# Reshaping a nanobody against a Pectobacterium VOC family protein

The target was a Pectobacterium protein of the vicinal oxygen chelate (VOC) family. Its binding site consisted mainly of strands and loops, with several lysines alongside hydrophobic side chains and accessible backbone.

Target sequence: MNSPATQGVHHIGLVVSALEESSYFFTSLLGWKEVKRKEDYPAIFVSDGTVMLTLWQVQTSEPVPFDRKNNVGLHHLAIKIDNKAVLFKLFEKLSAHNINIEFAPSLINDGPAMHMMCYEPSGIRIEFYWSGQ

Starting nanobody: QVQLVETGGGSVQAGDSLTLSCAASERISSINLLGWYRQVPGKEREPVAALYLVTDSTNYADSVEGRFTISRDNAKNTMYLRMSSLKPEDTAVYYCAALKEVRDDGFEWYWGQGTQVTVSS

Numbering runs sequentially along each chain rather than following an antibody scheme. All structures and outcomes were computed, with designs judged at their modelled interfaces, and nothing was measured. Every substitution was made in the binder and compared with the reference, the best design up to that step.

## Step 1: p.Val54Tyr and p.Thr55Val

In CDR2, Val54 rested on target Val35, while Thr55 grazed target Lys33 and Glu34. Were the binder to take on both substitutions, the predicted result would be a large improvement in binding.

Tyr54 lay along the target strand from Glu34 to Arg37, hydrogen bonding to the Arg37 backbone. Val55 packed against target Glu34, and binder Ser57 gained a hydrogen bond to target Lys33. Broader coverage of the strand probably helped, and the pair entered the reference.

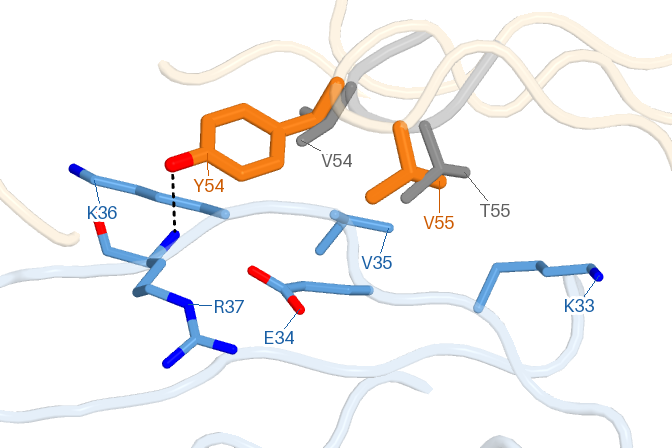
Substitutions p.Val54Tyr and p.Thr55Val beside target Lys33 to Arg37, with old side chains gray, new ones orange and target residues blue. The close-ups each come from a single predicted structure, whose polar contacts are dashed; the text counts only contacts that most of the models share.

## Step 2: p.Leu33Ile

Leu33 in CDR1 only brushed target Ser47 and Gly49. For isoleucine here, the predicted outcome was a gain of affinity.

Ile33 leaned on target Val35, which binder Tyr52 ceased to touch. Branching nearer the backbone may have suited this hydrophobic neighbour, and the substitution was kept.

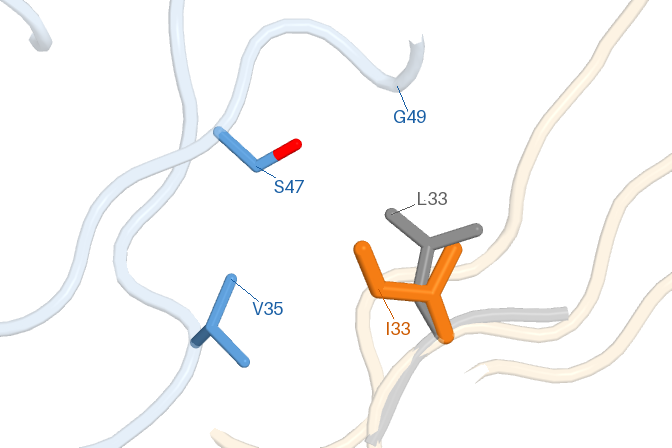
Substitution p.Leu33Ile with target Val35, Ser47 and Gly49.

## Step 3: p.Thr58Glu

Thr58 in CDR2 had marginal contact with target Lys33. Glutamate was evaluated for its effect on binding, and the computed call was neutral.

Glu58 likewise skimmed the lysine without forming a salt bridge, a reminder that opposite charges need suitable geometry to pair. The reference stood.

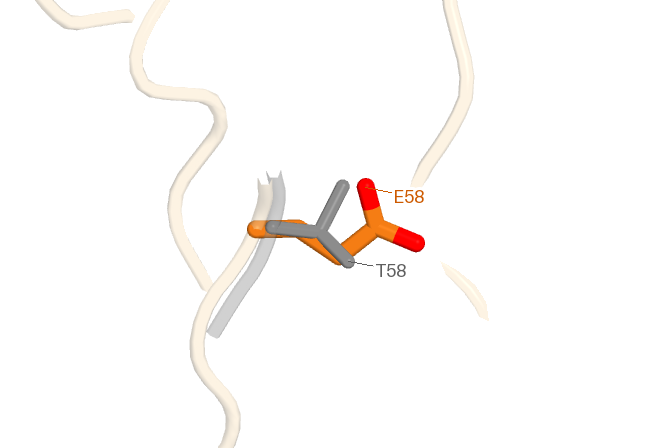
Substitution p.Thr58Glu, with no target residue close enough to draw.

## Step 4: p.Ile33Leu and p.Tyr54Glu

Binder Ile33 touched target Val35, and Tyr54 spanned target Glu34 to Arg37. With both substitutions, engagement was predicted to be impaired.

Leu33 withdrew from the valine, undoing step 2. Glu54 packed only on that valine and brought negative charge close to target Glu34. Lost packing and repulsion may both have contributed, and neither change was kept.

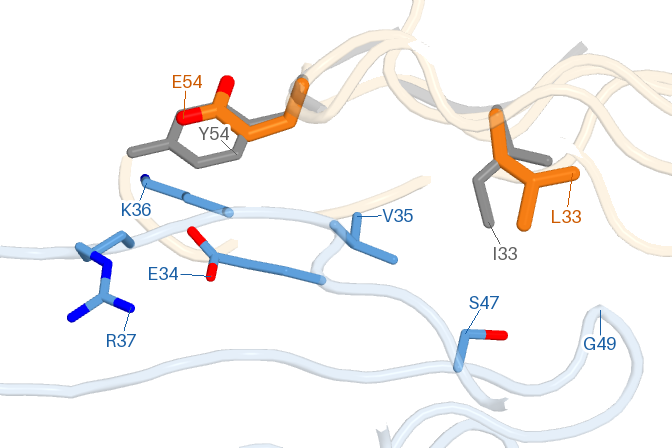
Substitutions p.Tyr54Glu and p.Ile33Leu with target Glu34 to Arg37, Ser47 and Gly49.

## Step 5: p.Asn32Thr and p.Thr58Ile

Asn32 in CDR1 sat against target Val35, while Thr58 grazed target Lys33. The expected effect of the pair was weaker binding.

Thr32 kept its packing and added a hydrogen bond to the valine's backbone, while Ile58 made no lasting contact. These contacts did not explain the decline, and the pair was dropped.

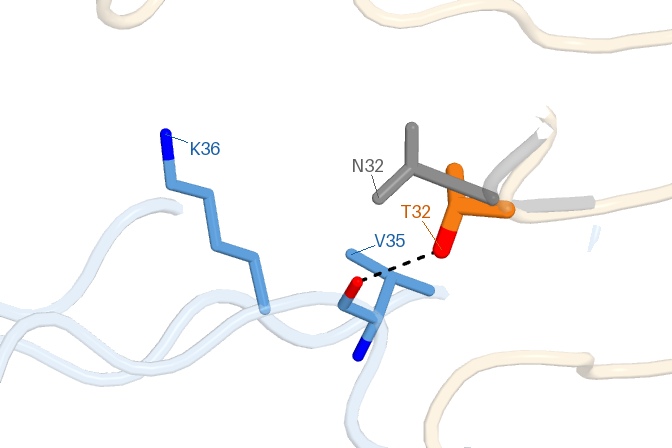
Substitution p.Asn32Thr with target Val35 and Lys36.

## Step 6: p.Tyr52Thr and p.Tyr54Gln

Tyr52 in CDR2 packed against target Lys33 and Ser47 and hydrogen bonded to the backbone of Asp48 and Gly49. Tyr54 covered target Glu34 to Arg37. With both replaced, the binder was predicted to fall far short of the reference.

No reliable bound arrangement emerged, so new contacts could not be assigned. Removing two rings plausibly cost too much packing surface, and both tyrosines stayed.

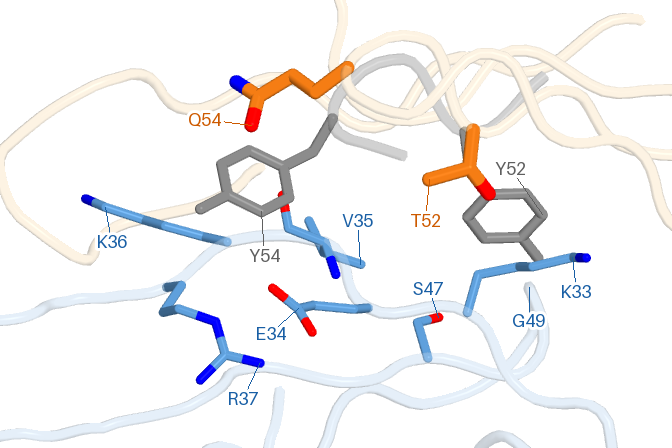
Substitutions p.Tyr52Thr and p.Tyr54Gln with target Lys33 to Arg37, Ser47 and Gly49.

## Step 7: p.Phe107Ile

Phe107 in CDR3 nestled against target Lys36, Phe45 and Met52, its backbone hydrogen bonding to target His10. Were it to become isoleucine, the modelled result would be a large loss of binding.

Ile107 retained only the His10 and Met52 contacts. Binder Asp104 also lost its salt bridges to target Lys36 and Lys38, and Tyr52 its bond to target Asp48. Hydrophobicity alone apparently could not replace the flat ring, so phenylalanine remained.

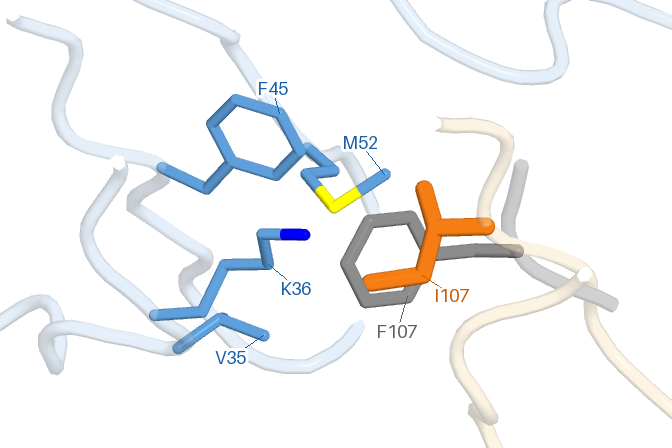
Substitution p.Phe107Ile with target Val35, Lys36, Phe45 and Met52.

## Step 8: p.Tyr52Phe, p.Tyr54Ser and p.Val55Thr

Binder Tyr52 bonded to the target's Asp48–Gly49 loop, while Tyr54 and Val55 lay on the strand around target Glu34. The predicted outcome for all three substitutions was a loss of affinity.

Phe52 still packed but lacked the hydrogen bonds. Ser54 bonded to the backbone of target Glu34 and Val35, Thr55 made little contact, and binder Ser57 lost its bond to target Lys33. The new bonds seemingly did not offset these losses, and the reference held.

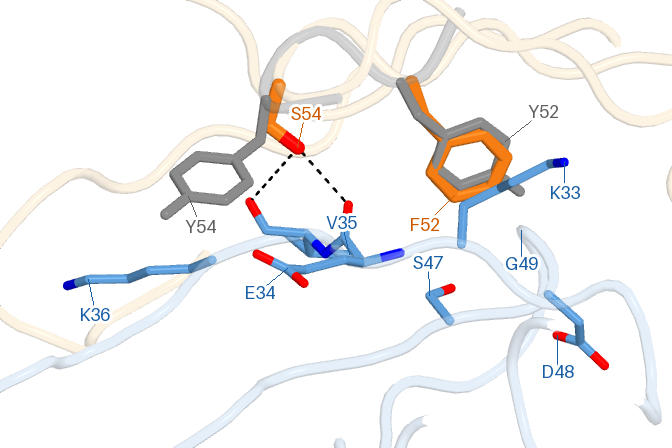
Substitutions p.Tyr52Phe and p.Tyr54Ser with target Lys33 to Lys36 and Ser47 to Gly49.

## Step 9: p.Ser57Asp, p.Asp104Glu and p.Gly106Ile

Ser57 in CDR2 hydrogen bonded to target Lys33. In CDR3, Asp104 paired with target Lys36 and Lys38, and Gly106 had no stable contact. The trio was evaluated, and the computed call was favorable.

Asp57 formed a salt bridge with target Lys33, Glu104 kept only the Lys38 bridge, and Ile106 remained uninvolved. The new charge pair was a plausible contributor, though this step could not isolate it. All three were carried forward.

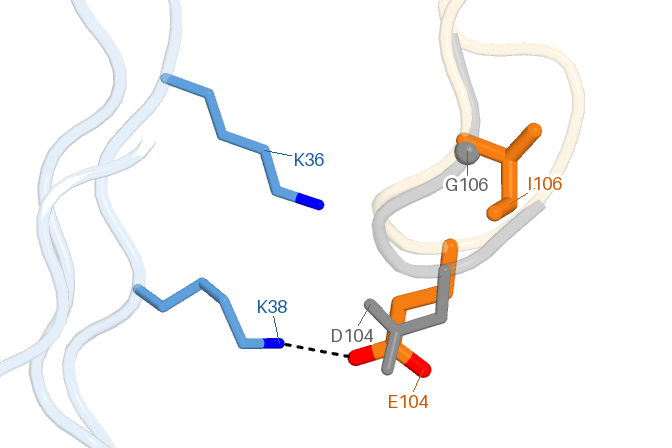
Substitutions p.Asp104Glu and p.Gly106Ile with target Lys36 and Lys38.

## Step 10: p.Asp57Thr

Binder Asp57 both packed against target Lys33 and paired with its charge. With threonine instead, engagement was expected to be impaired.

Thr57 preserved the packing but not the salt bridge, suggesting that the charge mattered here. Aspartate was retained.

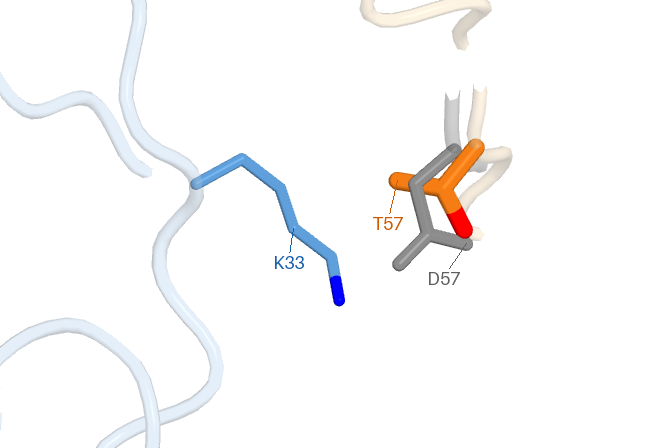
Substitution p.Asp57Thr with target Lys33.

## Step 11: p.Thr58Ile, p.Leu99Ile and p.Phe107Tyr

Thr58 skimmed target Lys33, Leu99 in CDR3 brushed target Val35 and Met52, and Phe107 now contacted target His10, Val35, Lys36, Phe45 and Met52. The predicted effect of the three substitutions was much weaker binding.

Both isoleucines stayed peripheral. Tyr107 lost target Val35 and Lys36, while binder Asn32 and Trp109 lost packing too. The added hydroxyl may have fitted poorly, although the other substitutions could have contributed. None was adopted.

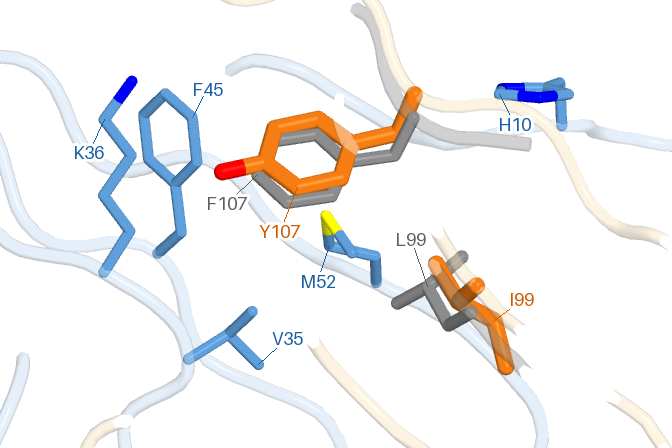
Substitutions p.Phe107Tyr and p.Leu99Ile with target His10, Val35, Lys36, Phe45 and Met52.

## Step 12: p.Leu99Phe

Binder Leu99 lightly touched target Val35 and Met52. With phenylalanine included, the binder was predicted to track the reference closely.

Phe99 packed on target Met52, but the extra contact evidently added little, and leucine stayed.

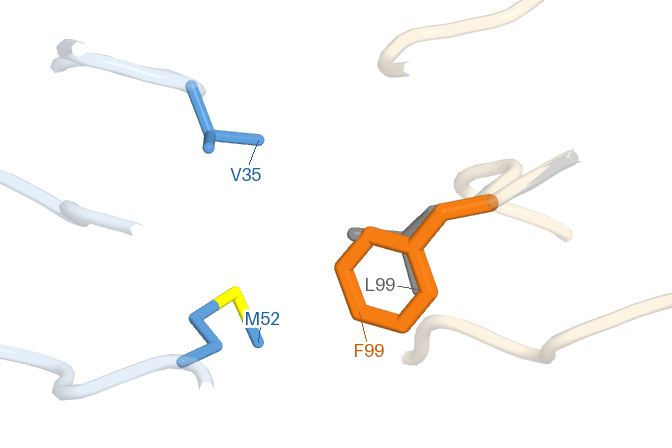
Substitution p.Leu99Phe with target Val35 and Met52.

## Step 13: p.Tyr52Gly

Binder Tyr52 reached from target Lys33 to Ser47, Asp48 and Gly49. Were glycine to replace it, the predicted result would be a large loss of binding.

Gly52 scarcely reached the lysine, and binder Tyr54 lost its packing on target Glu34 to Lys36. New hydrogen bonds from binder Asn32, Asp57 and Asn59 did not compensate. The ring probably helped seat CDR2, and it was retained.

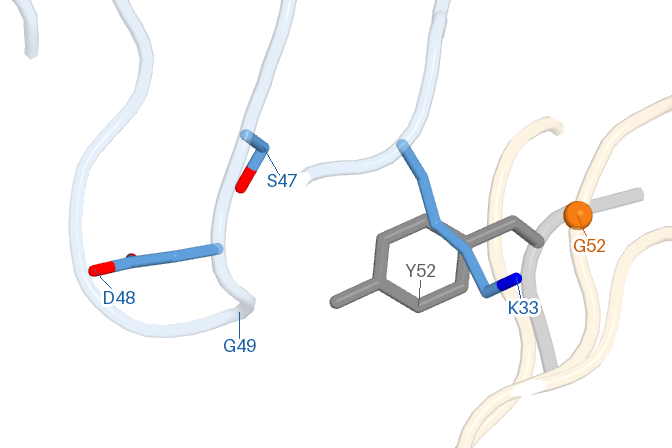
Substitution p.Tyr52Gly with target Lys33 and Ser47 to Gly49.

## Step 14: p.Phe107Asn

Binder Phe107 lay against target Val35, Lys36, Phe45 and Met52. For asparagine, the predicted outcome was a steep loss of affinity.

Asn107 kept the backbone bond to target His10 but packed only on Met52. Binder Asp105 and Trp109 also lost packing. A small polar group presumably left this largely hydrophobic patch uncovered, and the variant was discarded.

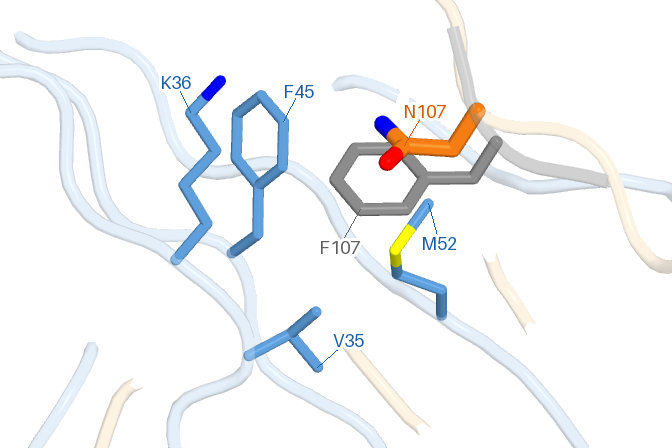
Substitution p.Phe107Asn with target Val35, Lys36, Phe45 and Met52.

## Step 15: p.Tyr54Ile, p.Asp57Met and p.Phe107Val

Binder Tyr54 covered target Glu34 to Arg37, Asp57 paired with target Lys33, and Phe107 occupied the patch around target Phe45. The computed call on replacing all three was strongly unfavorable.

The variant could not be placed on the target with confidence. Losing two rings and a salt bridge together probably removed too much support, so the reference stood.

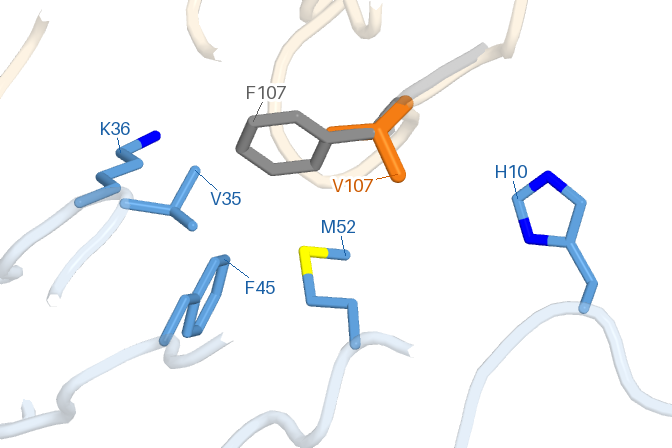
Substitution p.Phe107Val, with the variant laid onto the earlier design's pose, beside target His10, Val35, Lys36, Phe45 and Met52.

## Step 16: p.Tyr52Phe and p.Thr58Ile

Binder Tyr52 hydrogen bonded to the backbone of target Asp48 and Gly49, while Thr58 grazed target Lys33. With both substitutions, engagement was predicted to be preserved.

Phe52 packed on target Lys33 and Ser47 to Gly49 without those bonds, and Ile58 remained marginal. The ring therefore seemed more important than its hydroxyl. The reference was unchanged.

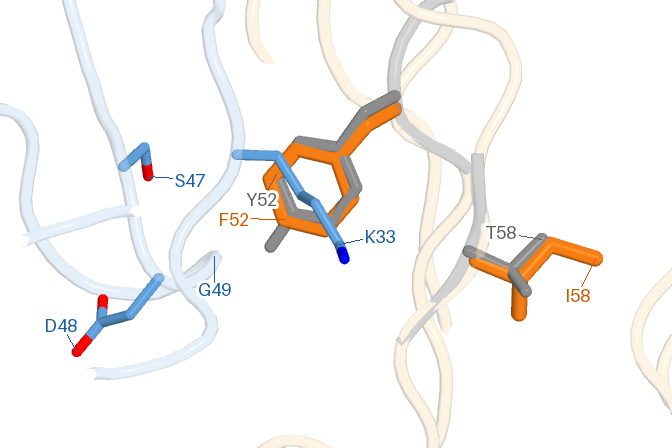
Substitutions p.Tyr52Phe and p.Thr58Ile with target Lys33 and Ser47 to Gly49.

## The resulting design

The best design came from step 9 and carried p.Leu33Ile, p.Val54Tyr, p.Thr55Val, p.Ser57Asp, p.Asp104Glu and p.Gly106Ile. It had a confidently modelled interface and was predicted to bind far better than the starting nanobody.

Final sequence: QVQLVETGGGSVQAGDSLTLSCAASERISSINILGWYRQVPGKEREPVAALYLYVDDTNYADSVEGRFTISRDNAKNTMYLRMSSLKPEDTAVYYCAALKEVREDIFEWYWGQGTQVTVSS

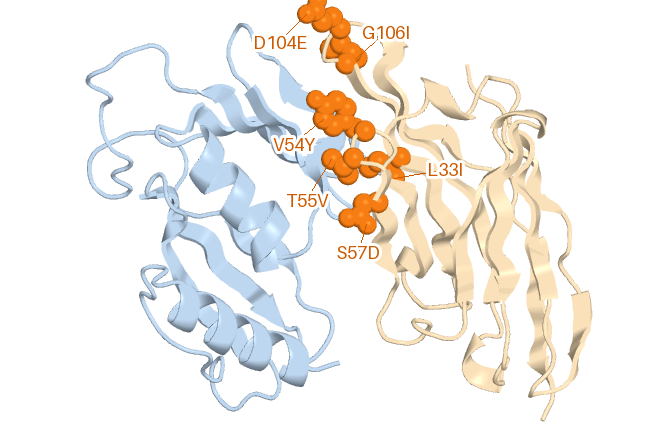
The final complex, with the target pale blue, the binder pale orange and side chains that differ from the start shown as orange spheres.

## What this target wants from a binder

The predictions favored three aromatic anchors on the binder. Position 107 preferred phenylalanine against target Val35, Lys36, Phe45 and Met52. Position 52 called for a ring beside target Ser47 to Gly49, with tyrosine or phenylalanine apparently serving. Tyr54, introduced with Val55, covered target Glu34 to Arg37, while binder Ile33 added packing on target Val35.

Acidic binder residues complemented the target's lysines: Asp57 met Lys33, Glu101 and Asp105 met Lys36, Glu104 and Asp105 met Lys38, and framework Glu44 met Lys80. Of these, only the charge at 57 was tested alone.

The predictions argued against shrinking the anchors or neutralizing position 57 and, less directly, against a hydroxyl on the ring at 107 or an acid at 54 beside target Glu34. The substitutions tried at binder positions 58 and 99 offered no predicted gain.